Side-chain swaps in a nanobody against the mercuric resistance operon regulatory protein

The target is the mercuric resistance operon regulatory protein from Alphaproteobacteria.

Target sequence: MIAIGEASRRSGVGIETIRYYEREGVVPRPVRAANNRRLYSEDDVGRLRFLKRCRDLGFPLADAKALLELSHRDDDECQSVKTIAERHTAKVREKIEELQRLEAALAELTRNCSDGNVSCPMLNRLSR

Starting nanobody sequence: EVQLVESGGGLVQAGGSLRLSCVASGIKRKSRQMAWYRQPPGNERDWVATIYDDETYYADSVKGRFTVSRDNAKNTLYLQMNSLEPEDTATYYCWDNLRMIWGQGTLVTVSS

Co-folded model of the target and the binder:
Amino acid sequence: MIAIGEASRRSGVGIETIRYYEREGVVPRPVRAANNRRLYSEDDVGRLRFLKRCRDLGFPLADAKALLELSHRDDDECQSVKTIAERHTAKVREKIEELQRLEAALAELTRNCSDGNVSCPMLNRLSR
Amino acid sequence: EVQLVESGGGLVQAGGSLRLSCVASGIKRKSRQMAWYRQPPGNERDWVATIYDDETYYADSVKGRFTVSRDNAKNTLYLQMNSLEPEDTATYYCWDNLRMIWGQGTLVTVSS
């Protein structure tokens, strides 16, 4: 069993985020040492790391929790995991398309500005 | 599918004792860490005791009065509760840390 600081370092989850997960029931309230210090097992750290990896991929916390719960079943839950992942992939694709449109708009505004326009088109467009 | 079923709760006078049991069914892989939590009326579920391999951990409020143990051959977790106080009144839950599952709970009422 290790303290919260080491659990944070090994999982990549910030200490305040670990406390938030405990308050919100994402993970259970921790084992405590005699001095009221939080203690974490190897499995606890692995769970936090799993949540961190899901969050880094852009999963909402609710989906990360659902994926975590599915990972512990002995049954074949691969279809449920696939459904969650496909929904998230679609959201990521929508964001990629949005960012590509933004990239194109910025490139156009930059060309128009360098063409010697009387006013800055970029500032005019952003202020609309 | 793994299920946890608690038993042994009931009404007891202050200073009395109870032994809670939690039977796990459907186990393919043994959990290294099992725990007891309790939820007093109108309050949040809070940690009571943990067994991790051969090590035991206790909340300060129960230390010296409660003993957690397990019988791996029977897939059963135990909580021996001695010197019970009215503040120990709660629904007691078994927790399997590997699988992140709760039992249904067993009610313990300690009368003064």

Every structure and outcome here comes from a computer prediction, and nothing has been measured experimentally.

The first mutant is N97W+L98N+R99Y, in the nanobody's CDR3. N97 hydrogen-bonds to target D44 and has a backbone hydrogen bond with target R47, while L98 grazes target R47 and H72, and R99 grazes H72. Predicted binding is much weaker, and the model cannot place the nanobody reliably. Losing the bond to D44 may contribute, though the swaps cannot be separated. The starting design remains the parent sequence.

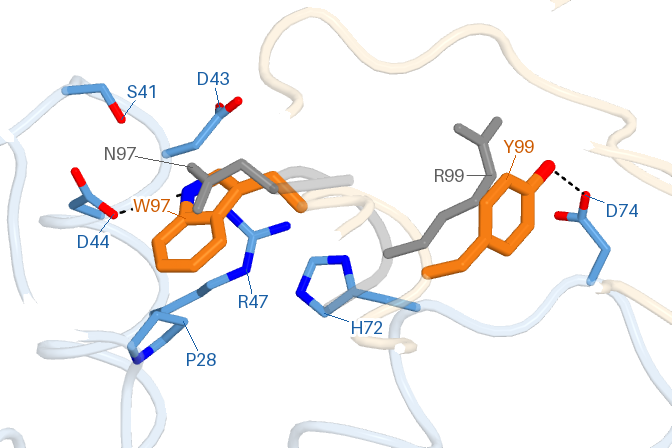
N97W and R99Y near target D44, R47 and H72, with old side chains gray, new ones orange and target residues blue. The close-ups each come from a single predicted structure, whose polar contacts are dashed; the discussion ignores those that don't recur across predictions.

Q33K+Y58D+M100D spans all three CDRs. Q33 hydrogen-bonds to target S41, Y58 brushes target R32, and M100 lies against target R47 and L68. The mutant ranks far lower, with no dependable binding geometry. One possible cost is a charged aspartate where methionine meets the nonpolar L68.

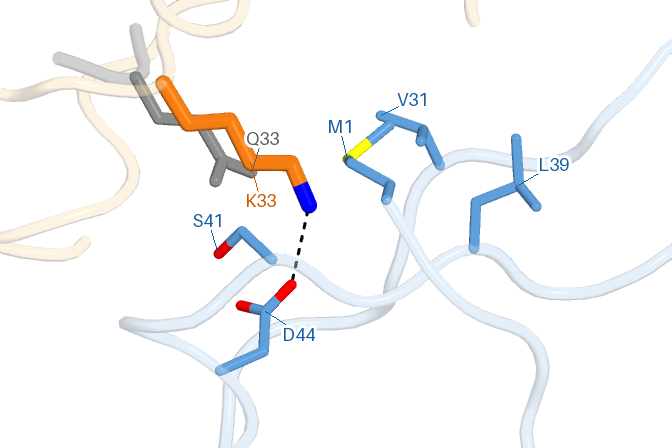
Q33K beside target L39, S41 and D44.

In Y52R+Y57R+R99A, two CDR2 tyrosines change together. Y52 rests on target M1 and S41, Y57 covers target M1, V31 and L39, and R99 only skims target H72. The swaps are predicted to destabilize the complex greatly. The new contacts are uncertain, but two positive charges seem poorly suited to this largely hydrophobic patch.

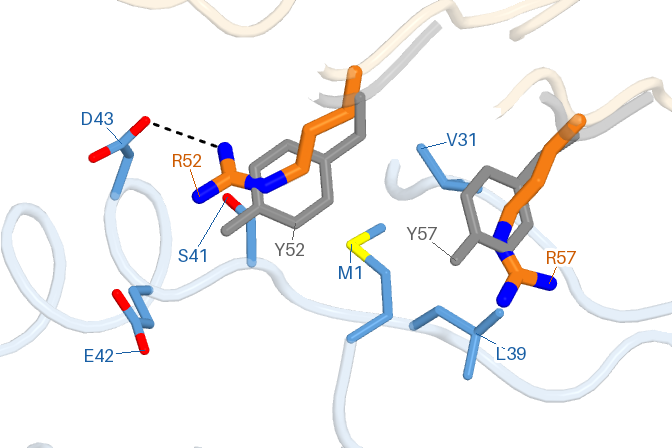
Y52R and Y57R with target M1, V31, L39 and S41.

Y57V+Y58D+R99M replaces the ring over target M1, V31 and L39, along with residues that lightly touch target R32 and H72. This is expected to reduce affinity sharply, and no clear arrangement emerges. Valine is hydrophobic but may be too short to cover what tyrosine covers, and the other swaps could also matter.

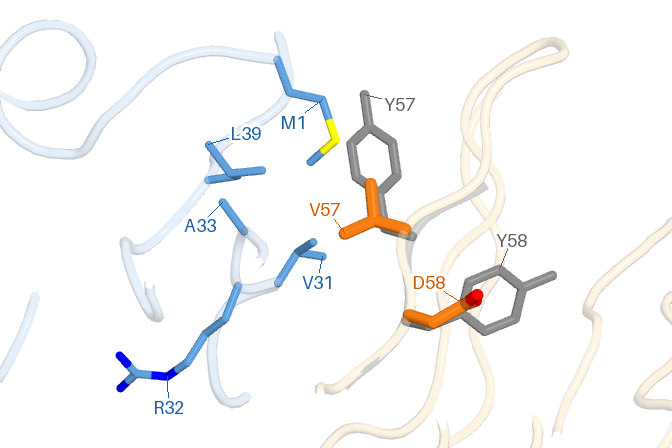
Y57V and Y58D near target M1, V31, R32 and L39.

T50N changes only the CDR2 threonine that sits against target V31. Predicted binding is weaker. N50 still touches V31, so the contacts alone do not explain the drop. Threonine's methyl group may be a better neighbor for valine than a polar amide is.

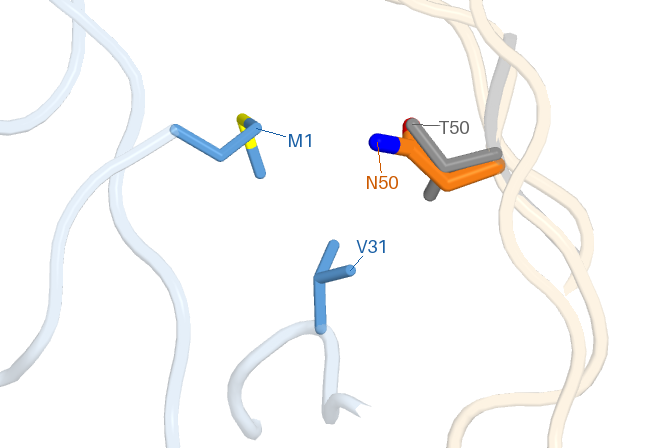
T50N beside target M1 and V31.

Y57R, on its own, replaces the tyrosine lying across target M1, V31 and L39. The mutant ranks lower than the parent sequence. R57 keeps V31 and L39 but loses M1, and the nanobody's framework E44 stops packing against target R29. Arginine's carbon chain seems to be only a partial substitute for a flat aromatic face.

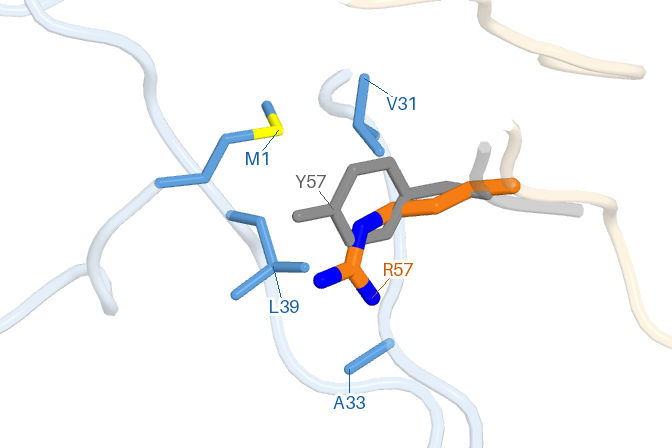
Y57R with target M1, V31 and L39.

Next is R32S+T50V+R99P. The nanobody's R32, in CDR1, forms a salt bridge with target E42, T50 contacts target V31, and R99 grazes target H72. Predicted binding is far weaker, with no trustworthy placement. Valine ought to suit V31 chemically, so proline's constraint on the CDR3 backbone is a plausible cause, though an unproven one.

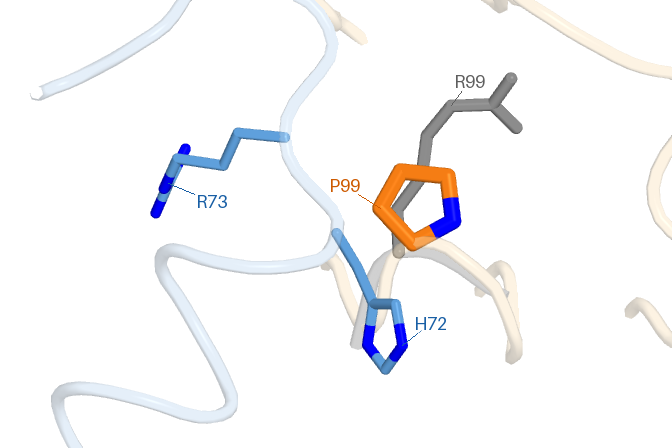
R99P near target H72 and R73.

Y57H+N97K+L98N alters the ring on target M1, V31 and L39, the asparagine bonded to target D44 and R47, and the leucine brushing target R47 and H72. It ranks far lower, and its interface is unresolved. Lysine could in principle pair with D44, but the site may need asparagine's short reach. The accompanying swaps leave this open.

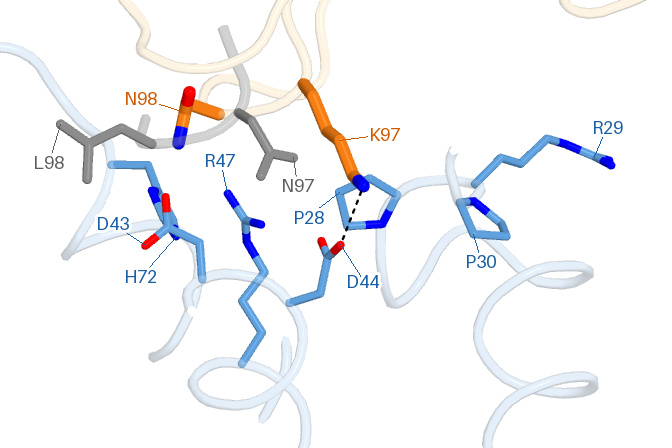
N97K and L98N near target D43, D44, R47 and H72.

R32Y+Y58R+L98R replaces the nanobody's salt-bridge partner for target E42, the tyrosine skimming target R32, and the leucine at the edge of target R47 and H72. Predicted binding is stronger, and this mutant becomes the parent sequence. R98 gains a backbone hydrogen bond with target R47, Y32 and R58 make no lasting target contact, and the nanobody's K28 loses its packing against target D74. L98R is the likeliest contributor, since it also brings positive charge near target D43, but no mutant tests it alone.

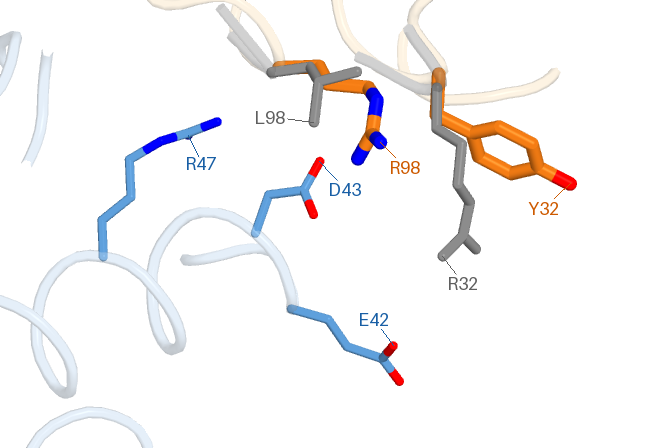
L98R and R32Y with target E42, D43 and R47.

On the new parent sequence, Q33R+N97I+R99Y changes the hydrogen-bond partners of target S41 and D44, plus an arginine that lightly touches target R47 and H72. The mutant is expected to reduce affinity greatly and cannot be positioned with confidence. Isoleucine's side chain cannot hydrogen-bond to D44, and arginine may be too long for the spot beside S41.

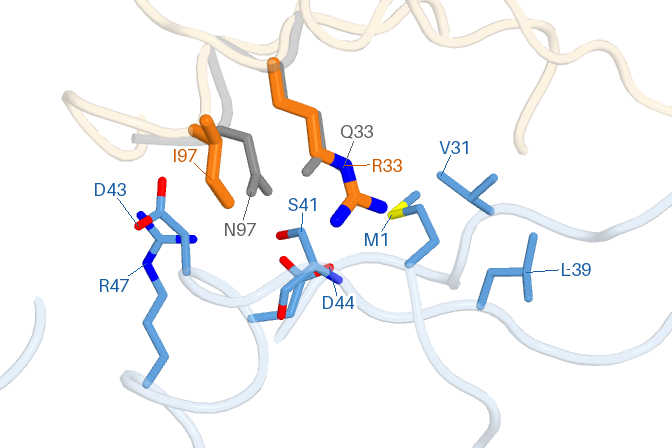
N97I and Q33R laid onto the parent sequence's pose, near target S41, D44 and R47.

Y52G removes the CDR2 side chain resting on target M1 and S41. This swap alone is predicted to destabilize the complex severely, leaving no credible docking. The ring's packing is probably important, although glycine may also loosen the loop.

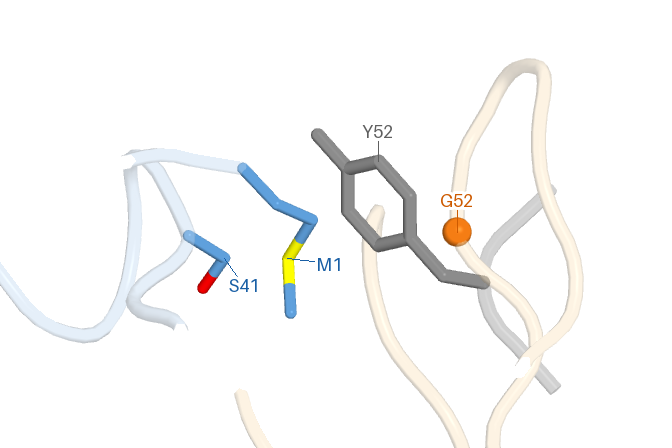
Y52G beside target M1 and S41.

In Y52V+Y57I+R58Q, Y52 starts out against target M1 and S41, Y57 against target V31 and L39, and R58 without a steady partner. The mutant ranks far lower, and its contacts cannot be read reliably. Hydrophobic character alone may not suffice here, since branched side chains lack the broad face of a ring.

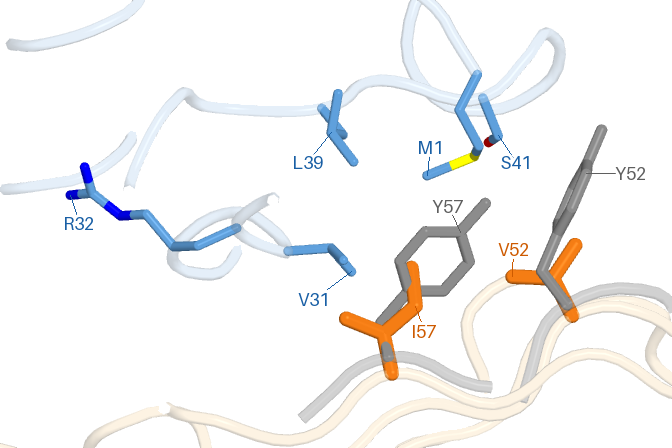
Y57I and Y52V with target M1, V31, L39 and S41.

Y57V+R58G+M100I changes the tyrosine on target V31 and L39, its unengaged neighbor, and the methionine that now lies against target R47, L68 and H72. Predicted binding is much weaker, with no settled orientation. Shorter side chains at 57 and 100 could leave gaps in separate patches, while glycine adds flexibility.

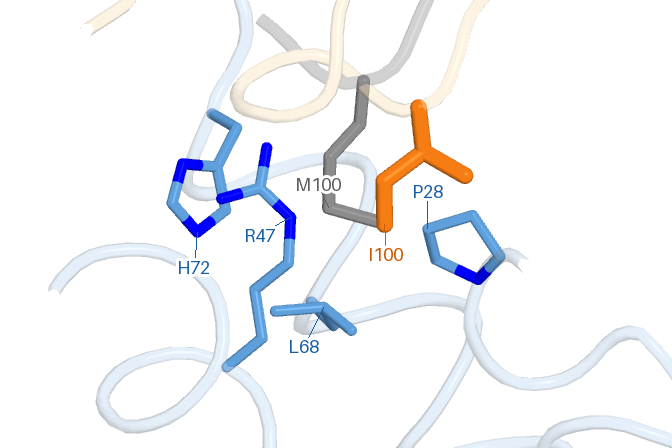
M100I near target P28, R47, L68 and H72.

T50Y+W95Y+M100Y puts tyrosine at three contact positions. T50 meets target V31, W95 in CDR3 rests on target P28, and M100 meets target R47, L68 and H72. The combination is expected to reduce affinity steeply and gives no reliable complex. Crowding at 50 or a smaller ring at 95 could be responsible, so this says little about aromatics at 100.

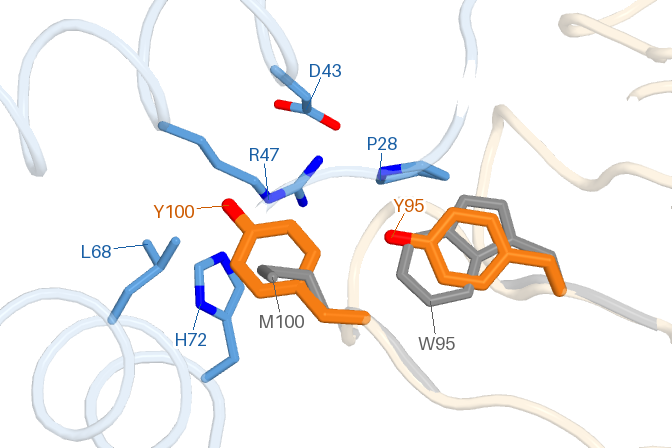
M100Y and W95Y overlaid on the parent sequence's pose, with target P28, R47, L68 and H72.

Y57E puts a carboxylate in place of the ring on target V31 and L39. It ranks far below the parent sequence, and the model finds no convincing fit. Together with the earlier Y57R, this suggests that the nonpolar patch prefers a ring to a charge of either sign.

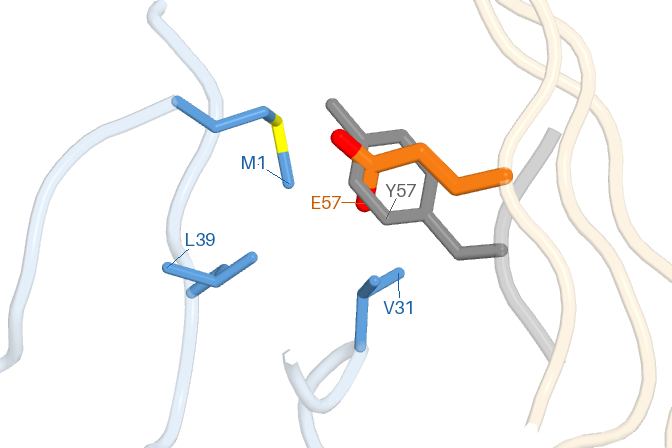
Y57E beside target M1, V31 and L39.

Y52L+W95V+R99N replaces the ring on target M1 and S41, the ring on target P28, and the arginine grazing target R47 and H72. Predicted binding is far weaker, and the new contacts are undetermined. Aromatic faces pack well against methionine and proline, so losing both rings is a reasonable explanation.

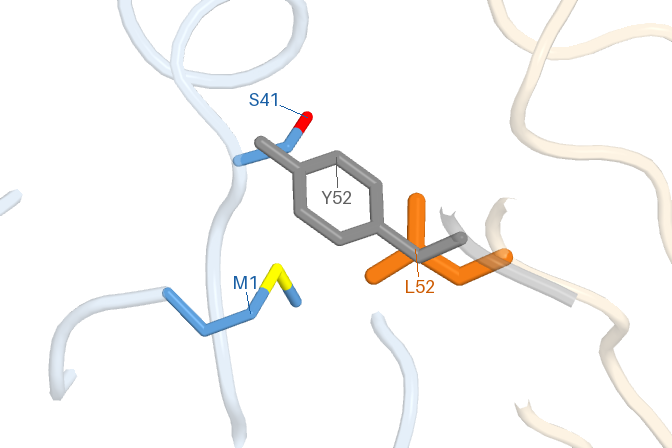
Y52L next to target M1 and S41.

T50N, at the threonine touching target V31, is now made in the parent sequence carrying R32Y+Y58R+L98R. It is predicted to destabilize the complex greatly, this time with no dependable placement. The direction matches the earlier result and again hints that an amide suits V31 poorly. The contacts do not explain why the penalty is larger.

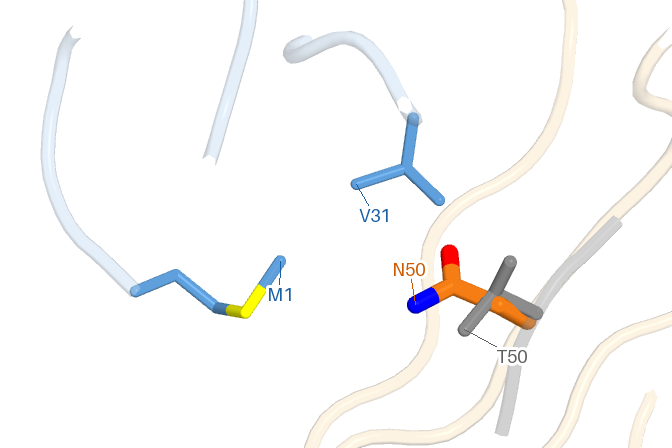
T50N with target M1 and V31.

M100W exchanges the CDR3 methionine on target R47, L68 and H72 for tryptophan. The swap is expected to enhance affinity and is carried into the parent sequence. W100 keeps those partners and also reaches target V27, P28 and E69. The large, rigid indole probably fills the space between the target's loop and helices more completely than methionine does.

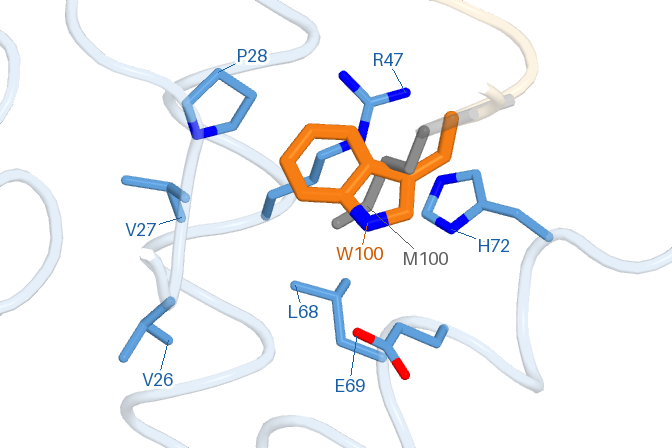
M100W among target V27, P28, R47, L68, E69 and H72.

T50E places glutamate where threonine contacts target V31. The mutant ranks far lower, has no well-defined binding mode and is dropped. As with asparagine, a longer and more polar side chain seems unsuited to V31, and burying a charge would add to the cost.

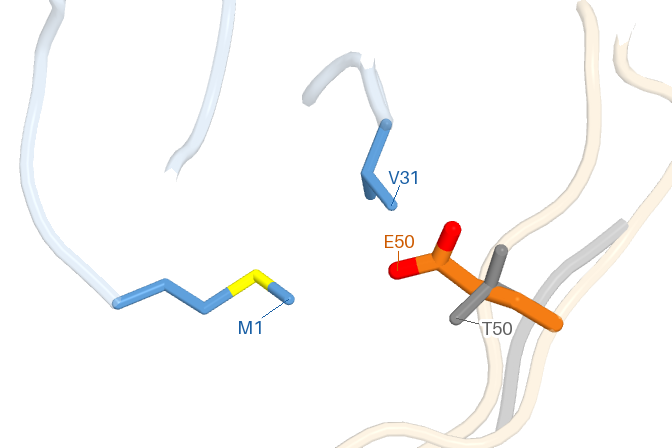
T50E laid onto the parent sequence's pose, near target M1 and V31.

The best design overall is R32Y+Y58R+L98R+M100W. It ranks far higher than the starting nanobody, and its interface is predicted with moderate confidence.

Final sequence: EVQLVESGGGLVQAGGSLRLSCVASGIKRKSYQMAWYRQPPGNERDWVATIYDDETYRADSVKGRFTVSRDNAKNTLYLQMNSLEPEDTATYYCWDNRRWIWGQGTLVTVSS

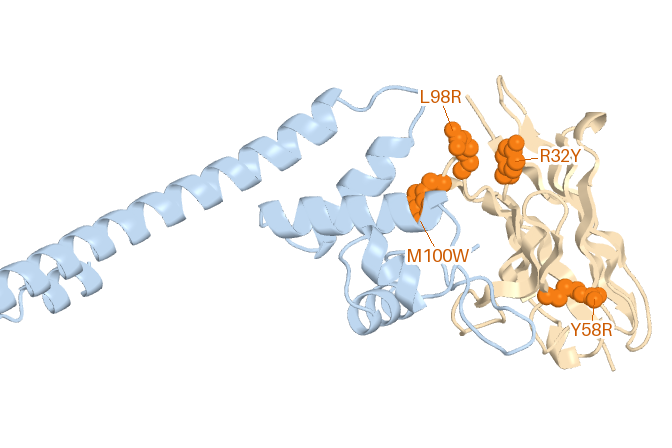
The whole final complex, with the target pale blue, the nanobody pale orange and the side chains of R32Y+Y58R+L98R+M100W as orange spheres.

The predictions favor a binder that covers the target's nonpolar surfaces with aromatic rings. In CDR2, that means tyrosines at 52 and 57 over target M1, V31 and L39, with a small threonine at 50 beside V31. In CDR3, it means tryptophan at 100, reaching from target V27 and P28 to L68 and H72. Single swaps support all four positions. The modelled interface also uses W95 and framework Y37 and W102 against target P28, and framework W47 against target V31 and R32.

Around this packing, the favored design has matched polar partners: Q33 with target S41, N97 with target D44 and R47, and framework D46 in a salt bridge with target R29. R98 now forms a salt bridge with target D43 as well as its backbone bond with R47. None of these is tested alone, so short amides at 33 and 97 and a positive charge at 98 are more tentative preferences. Positions 32 and 58 need no steady target contact.

The predictions most clearly disfavor charge at 57, removal of the side chain at 52, and asparagine or glutamate at 50. Combinations that trade the interface rings for aliphatic side chains, or that replace Q33 or N97, also rank far lower.